Nanobody binding to a Cytophaga AIG2-like protein

The surface covered by this nanobody consisted of helices and neighbouring loops on a gamma-glutamylcyclotransferase AIG2-like domain-containing protein from Cytophaga. All structures and binding effects described here were computed, and none was measured in a laboratory.

Target sequence: MHIFVYGTLKKTYKNLNAFTAVFHANTEWLCHAVVKGDMYMKDWYPALKLGGENLVFGEIYRINSPVLLETIDQYEDAITQEEYAIKLKHLDPITSDYVRRHIRIDDMECWIYEYLGEVSERMRIENGVFEMR

Starting nanobody: QVQLQESGGGLVQAGGSLRLSCAGSGRIGSILFTAWFRQAPGKEREFVSSIFGRGGITVYRDSVKGRFTIARDNAANAVYLQMNSLKPEDTAVYYCAADGRNGENTYWGQGTQVTVSS

Structure prediction before any mutation:
Amino acid sequence: MHIFVYGTLKKTYKNLNAFTAVFHANTEWLCHAVVKGDMYMKDWYPALKLGGENLVFGEIYRINSPVLLETIDQYEDAITQEEYAIKLKHLDPITSDYVRRHIRIDDMECWIYEYLGEVSERMRIENGVFEMR
Amino acid sequence: QVQLQESGGGLVQAGGSLRLSCAGSGRIGSILFTAWFRQAPGKEREFVSSIFGRGGITVYRDSVKGRFTIARDNAANAVYLQMNSLKPEDTAVYYCAADGRNGENTYWGQGTQVTVSS
Repeated sequence: MHIFVYGTLKKTYKNLNAFTAVFHANTEWLCHAVVKGDMYMKDWYPALKLGGENLVFGEIYRINSPVLLETIDQYEDAITQEEYAIKLKHLDPITSDYVRRHIRIDDMECWIYEYLGEVSERMRIENGVFEMR
Repeated sequence: QVQLQESGGGLVQAGGSLRLSCAGSGRIGSILFTAWFRQAPGKEREFVSSIFGRGGITVYRDSVKGRFTIARDNAANAVYLQMNSLKPEDTAVYYCAADGRNGENTYWGQGTQVTVSS
């Protein structure tokens, strides 16, 4: 299974925190990739909204550890796409920052984190590339 | 100043056990993500194990699964690595690392030597 990352987990991101080190130690970098979406700077970290005609640039990693994936979900304050759908159907409040979605990028099945919060145009990252601050 | 201090290293025969501790000074008590890494002479630093949250979601390097156990003691404000069935290949300096809130800062310990004799 694969994961598409566009923010602080990218190999080119120079913030050497412990979580990023654990991610890279437990995954295999595969390639650069792009998805259709809009990227925003929320405070100091990226917020992706999927869809539209703009491009978001990121990296694809092989991830085979369900426990690592669960750790990423908790670290990002994310719910699964299945949990998200249930909450919407029942009109339950959604307090998570991200939903983890399953999408297809080229011929690869990928996990991706989509931001659920509000964004504004002043927050937009026009070129779709999250870079070191 | 937040600092991490490892302890519990030493010399042990193959098949033996050691328990490493990672304790923080300062305001490290709010950190919920801790990981152990190790570095043998002439090798790159490698991941060993990590623990996230108060309930403790754990990840292990494949070569240590079933032999090593990471645990958090919230009362002691410490993270432990119990190392059983030690092998000469486990010989390394072991480092703990912890992230500040939201990945803002990373804190590394000074390291503790583990030597496993055959």

Residues were numbered sequentially along each chain, without an antibody numbering scheme. The helical part of the target site included Ala18, Phe19, Val22, Glu70, Thr71, Gln74 and Tyr75, and the loops supplied Leu16, Asn17 and Trp44. Every substitution was made in the binder, and each variant was compared with the parent sequence, meaning the best design up to that point.

1. I57Y was a probable impairment of binding to the target. It replaced an aliphatic side chain in CDR2 with a larger aromatic one. Neither the starting design nor the variant could be placed reliably on the target, so no contact explained the result. The parent sequence was retained.

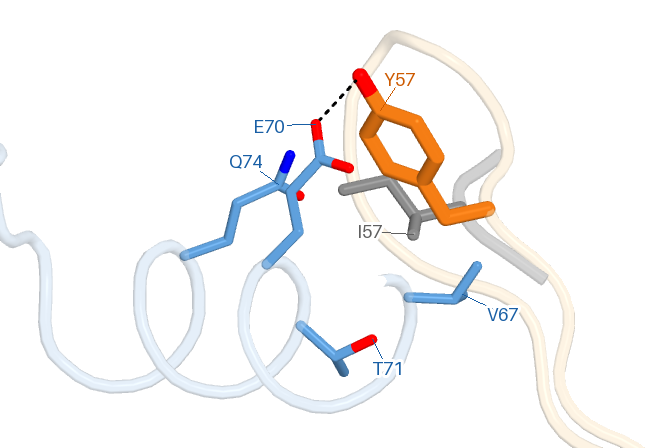
I57Y near target Val67, Glu70, Thr71 and Gln74, with the old side chain in gray, the new one in orange and target residues in blue. In every panel, a dashed line is a polar contact in that particular model; the discussion ignores those that don't recur across predictions.

2. With R101K+T106A in CDR3, the binder was predicted to outbind the parent sequence. A credible binding pose emerged, in which Ala106 rested against target Asn17 while Lys101 made no lasting contact. The smaller alanine may have eased the approach to that loop, but neither substitution was tested alone. Both were carried forward.

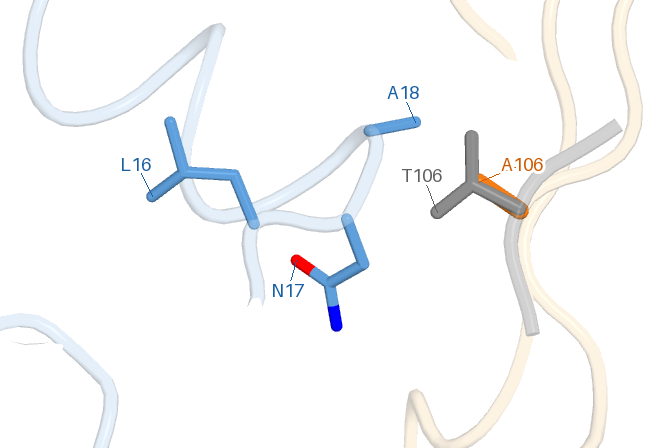
T106A beside target Leu16, Asn17 and Ala18.

3. G29S seemed binding-neutral in the prediction. This CDR1 position had no persistent contact with the target as either glycine or serine, so the added hydroxyl presumably had nothing to engage. The substitution was not kept.

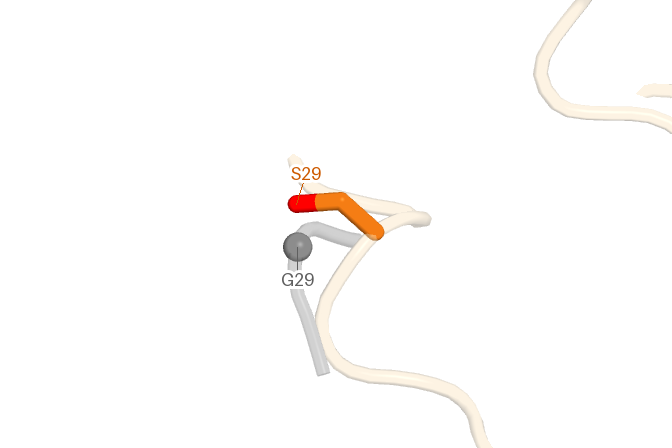
G29S, with no target residue near enough to be drawn.

4. Relative to the parent sequence, F33Y+I57Y+G103R made the predicted interaction far weaker. In the parent, CDR1 Phe33 lay against target Ala18, Phe19 and Val22, and Ile57 against target Glu70, Thr71 and Gln74. The backbone of CDR3 Gly103 hydrogen-bonded to target Asn17. The variant had no dependable pose and was discarded. A hydroxyl may have suited the nonpolar patch poorly, although I57Y had already been unfavorable by itself.

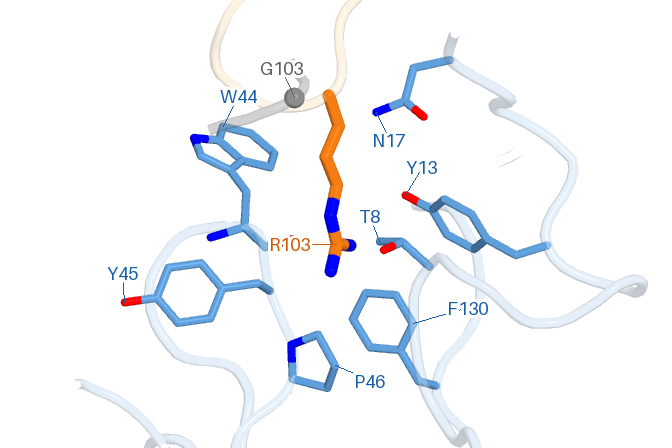
G103R laid onto the earlier design's pose, near target Asn17, Trp44, Tyr45 and Pro46.

5. F33W+V59E+D99T was a probable impairment, and a large one. CDR3 Asp99 had hydrogen-bonded to the backbone of target Ala18 and Phe19, and CDR2 Val59 had leaned on target Val67. Threonine lacked the carboxylate, glutamate brought charge to a nonpolar contact, and tryptophan needed more room than Phe33. Any of these could have cost the variant its defined pose, and the parent stood.

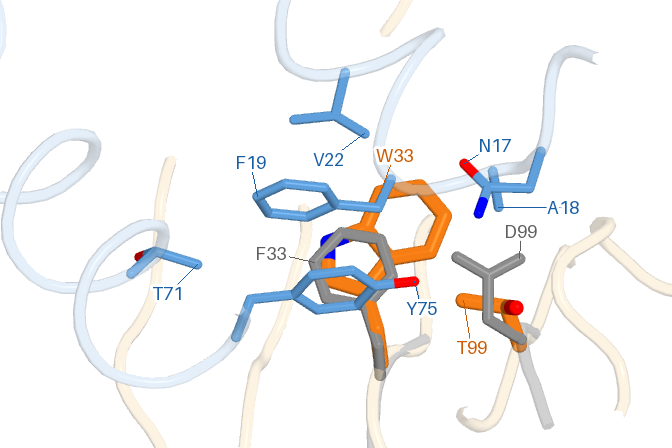
F33W and D99T laid onto the earlier design's pose, near target Asn17, Ala18, Phe19 and Val22.

6. Carrying S50A+D99R+A106L, the binder was expected to underperform the parent sequence by a wide margin. CDR2 Ser50 had only grazed target Val22, whereas Asp99 and Ala106 had both met target Asn17. No reliable pose remained, and the variant was dropped. Backbone amides at the start of a helix generally welcome a carboxylate, so reversing the charge at 99 was a plausible, though unisolated, cause.

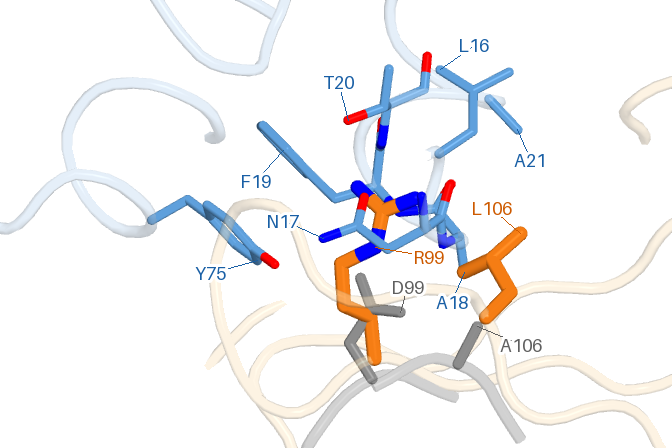
D99R and A106L laid onto the earlier design's pose, near target Leu16, Asn17, Ala18 and Phe19.

7. E104P seemed to help binding in the model. Glu104 in CDR3 had found no regular partner, whereas Pro104 sat against target Trp44. Proline rings pair well with aromatic side chains and also stiffen loops, which may have outweighed the lost hydrogen bond from the binder's Gly103 backbone to target Asn17. This variant became the parent sequence.

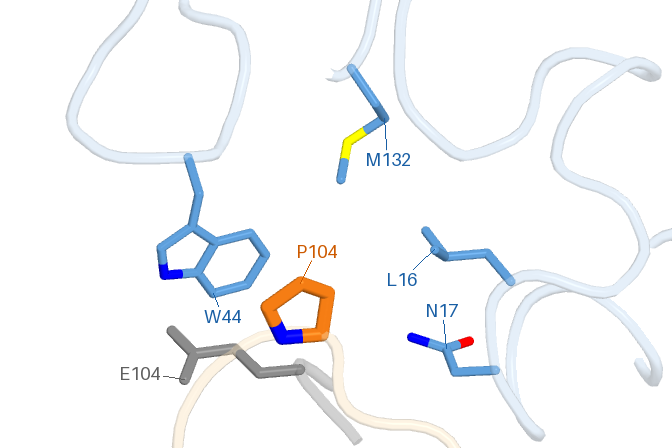
E104P near target Leu16, Asn17, Trp44 and Met132.

8. Against the parent sequence, F33V+F52Y+A97L gave a much weaker computed interaction. Phe33 had covered target Ala18, Phe19, Val22 and Tyr75, CDR2 Phe52 had met target Thr71, Gln74 and Tyr75, and CDR3 Ala97 had adjoined target Ala18. The variant could not be positioned with confidence and was set aside. Shrinking one side chain while enlarging the others probably spoiled a close fit.

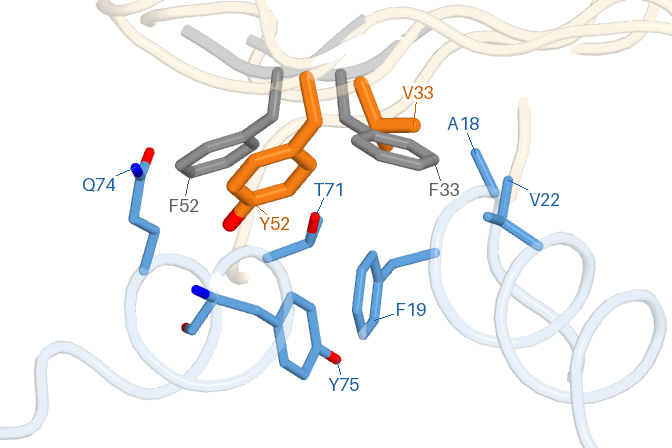
F52Y and F33V near target Ala18, Phe19, Val22, Thr71, Gln74 and Tyr75.

9. G53L+G103E+N105S was a probable improvement, and a large one. CDR2 position 53 stayed clear of the target, and position 103 brushed target Trp44 both before and after. CDR3 Ser105 lightly touched target Leu16 as well as Asn17, which Asn105 had already reached. The backbone of binder Asn102 gained a hydrogen bond to target Trp44, while binder Asp99 lost one to target Tyr75. These modest shifts did not explain the size of the gain. All three substitutions were carried forward.

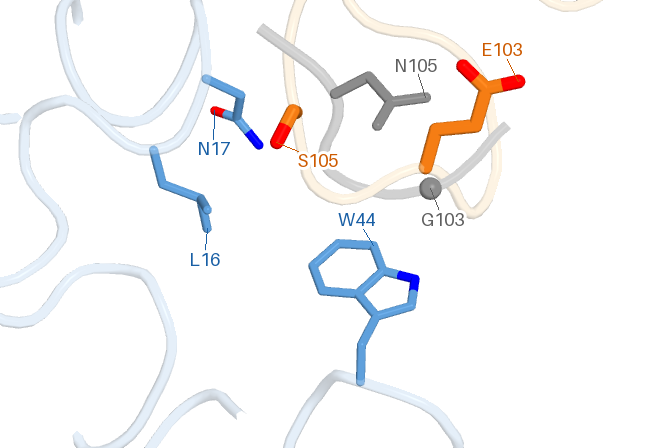
N105S and G103E near target Leu16, Asn17 and Trp44.

10. With S50L+F52L+A106W, the binder appeared in the prediction to fall far short of the parent sequence. Leu52 removed the ring that had lain on target Thr71, Gln74 and Tyr75. Bulk was added at Ser50, near target Val22, and at Ala106, against target Asn17 and Ala18. Crowding or lost aromatic contact may have explained why no convincing pose was found. The parent was kept.

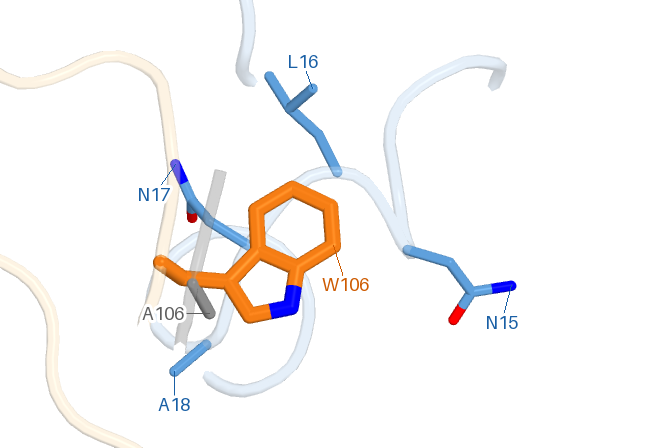
A106W near target Asn15, Leu16, Asn17 and Ala18.

11. N102G seemed to leave predicted binding about the same. This CDR3 residue hydrogen-bonded to target Trp44 through its backbone, and glycine did likewise, suggesting that the asparagine side chain was dispensable. The parent sequence did not change.

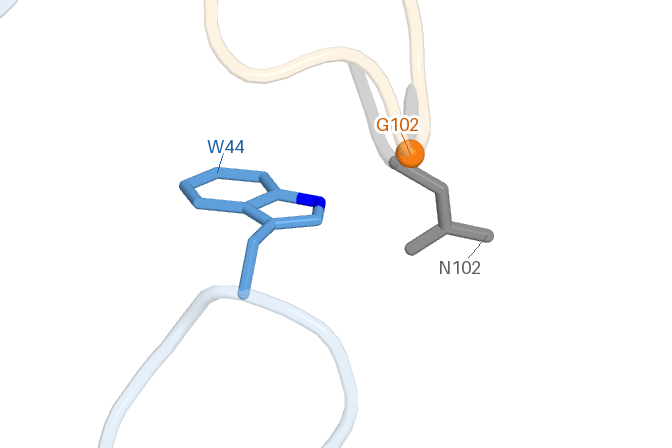
N102G beside target Trp44.

12. Compared with the parent sequence, A35G+N102S+A106E made the modelled interaction far weaker. CDR1 Gly35 lost alanine's slight contact with target Ala18 and Val22, and Ser102 did not hold the bond to target Trp44. Glu106 stayed against target Asn17 and hydrogen-bonded to the backbone of target Ala18. Elsewhere, binder Arg54 and Trp108 gained contacts with target Gln74 and Ala18, respectively, but binder Phe52, Ile57 and Asp99 lost theirs with target Tyr75, Gln74 and Asn17. The binder had apparently shifted, and the variant was not kept.

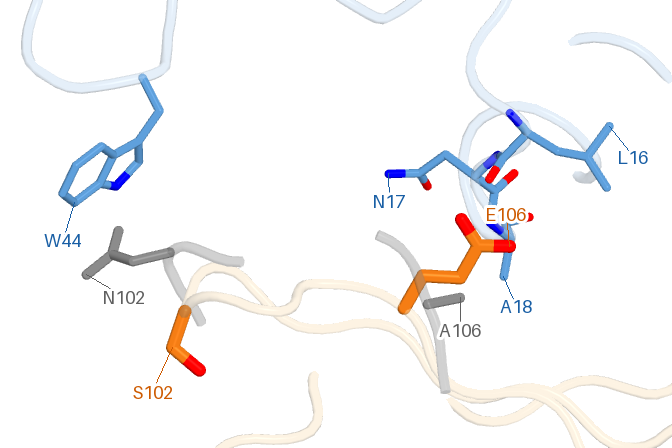
A106E and N102S near target Leu16, Asn17, Ala18 and Trp44.

13. G55R+I57T+N102G was a probable improvement in binding. In CDR2, Arg55 lay against target Gln74, which glycine had hardly reached. Ile57 had simply rested on target Glu70 and Gln74, whereas Thr57 hydrogen-bonded to both and contacted target Thr71. Gly102 preserved the backbone bond to target Trp44. Since N102G alone had been neutral, the gain likely came from a better match of CDR2 to this polar helix face. All three were carried forward.

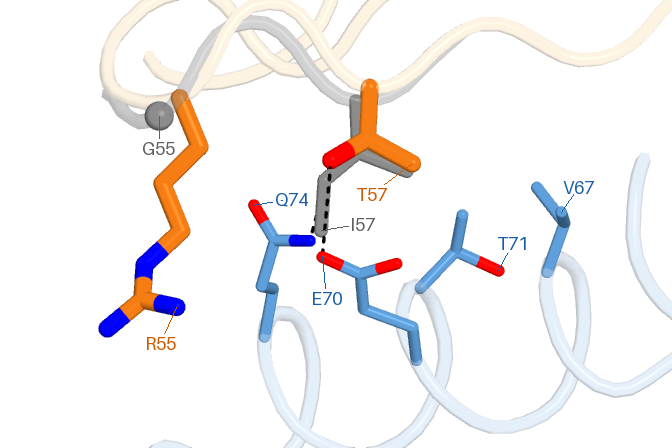
I57T and G55R near target Val67, Glu70, Thr71 and Gln74.

14. With F52V+P104V+A106L, the binder was predicted to underperform the parent sequence badly. Phe52 had spanned target Phe19, Thr71, Gln74 and Tyr75. Pro104 had touched target Trp44 and made a backbone hydrogen bond to target Asn17, and Ala106 had fitted against target Asn17 and Ala18. Removing both rings while enlarging residue 106 left no trustworthy pose, though the individual costs were unknown. The parent was retained.

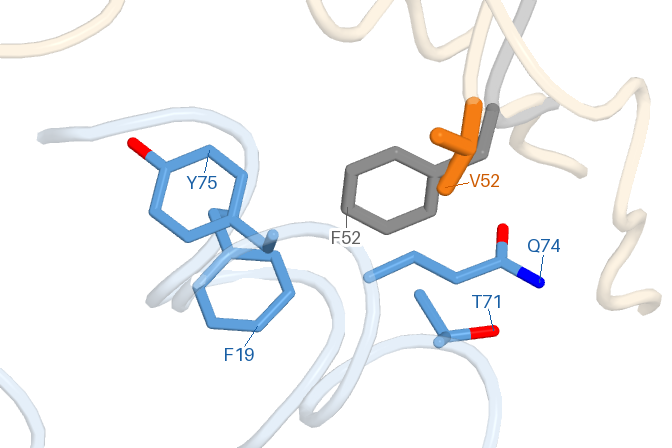
F52V near target Phe19, Thr71, Gln74 and Tyr75.

15. F33M+T57G+A106S seemed to hurt predicted binding severely. Met33 reached target Ala18 and Phe19 but no longer Val22. Gly57 gave up the hydrogen bonds to target Glu70 and Gln74 and only skimmed Thr71. Ser106 stayed beside target Asn17 and bonded to the backbone of target Ala18, which apparently did not compensate. The variant was discarded.

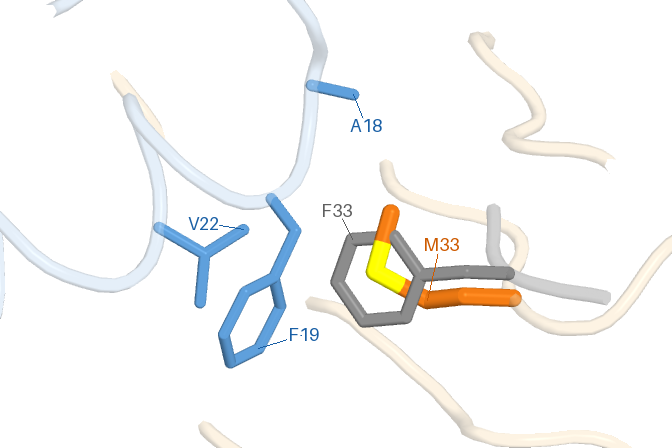
F33M near target Ala18, Phe19 and Val22.

The best design overall was variant 13, which combined G53L+G55R+I57T+R101K+N102G+G103E+P104 backbone contacts with the rest of its inherited interface. Its full set of substitutions was G53L+G55R+I57T+R101K+N102G+G103E+E104P+N105S+T106A. It had a confidently modelled interface and was predicted to bind far better than the starting design.

Final nanobody: QVQLQESGGGLVQAGGSLRLSCAGSGRIGSILFTAWFRQAPGKEREFVSSIFLRRGTTVYRDSVKGRFTIARDNAANAVYLQMNSLKPEDTAVYYCAADGKGEPSAYWGQGTQVTVSS

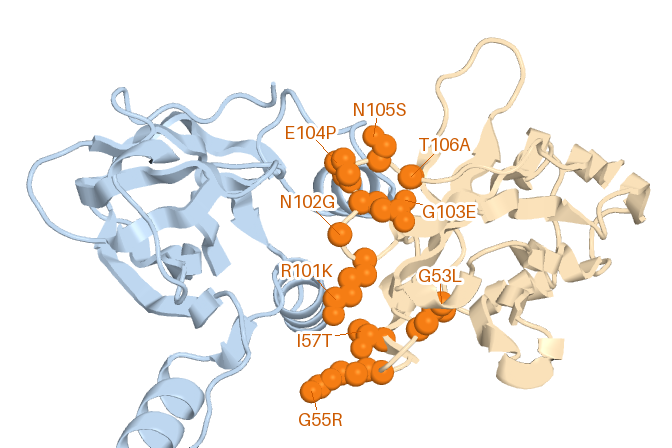
The final complex, with the target in pale blue, the binder in pale orange and side chains that differ from the start as orange spheres.

For this target, the predictions favored phenylalanine at binder positions 33 and 52, covering the patch from target Ala18, Phe19 and Val22 across to Tyr75. Framework Phe37 and Phe47 extended that cover to target Ala21, Ala25 and Asn26. The polar face at target Glu70 and Gln74 suited a small hydroxyl side chain at 57, with arginine at 55. In CDR3, the predictions favored aspartate at 99 for the target's helix backbone, a backbone at 102 able to bond to target Trp44, proline at 104 against that same ring, and alanine at 106. They disfavored tyrosine at 57 and every variant that replaced Phe33, Phe52, Asp99 or Ala106, although those four positions were only ever changed in combination with others.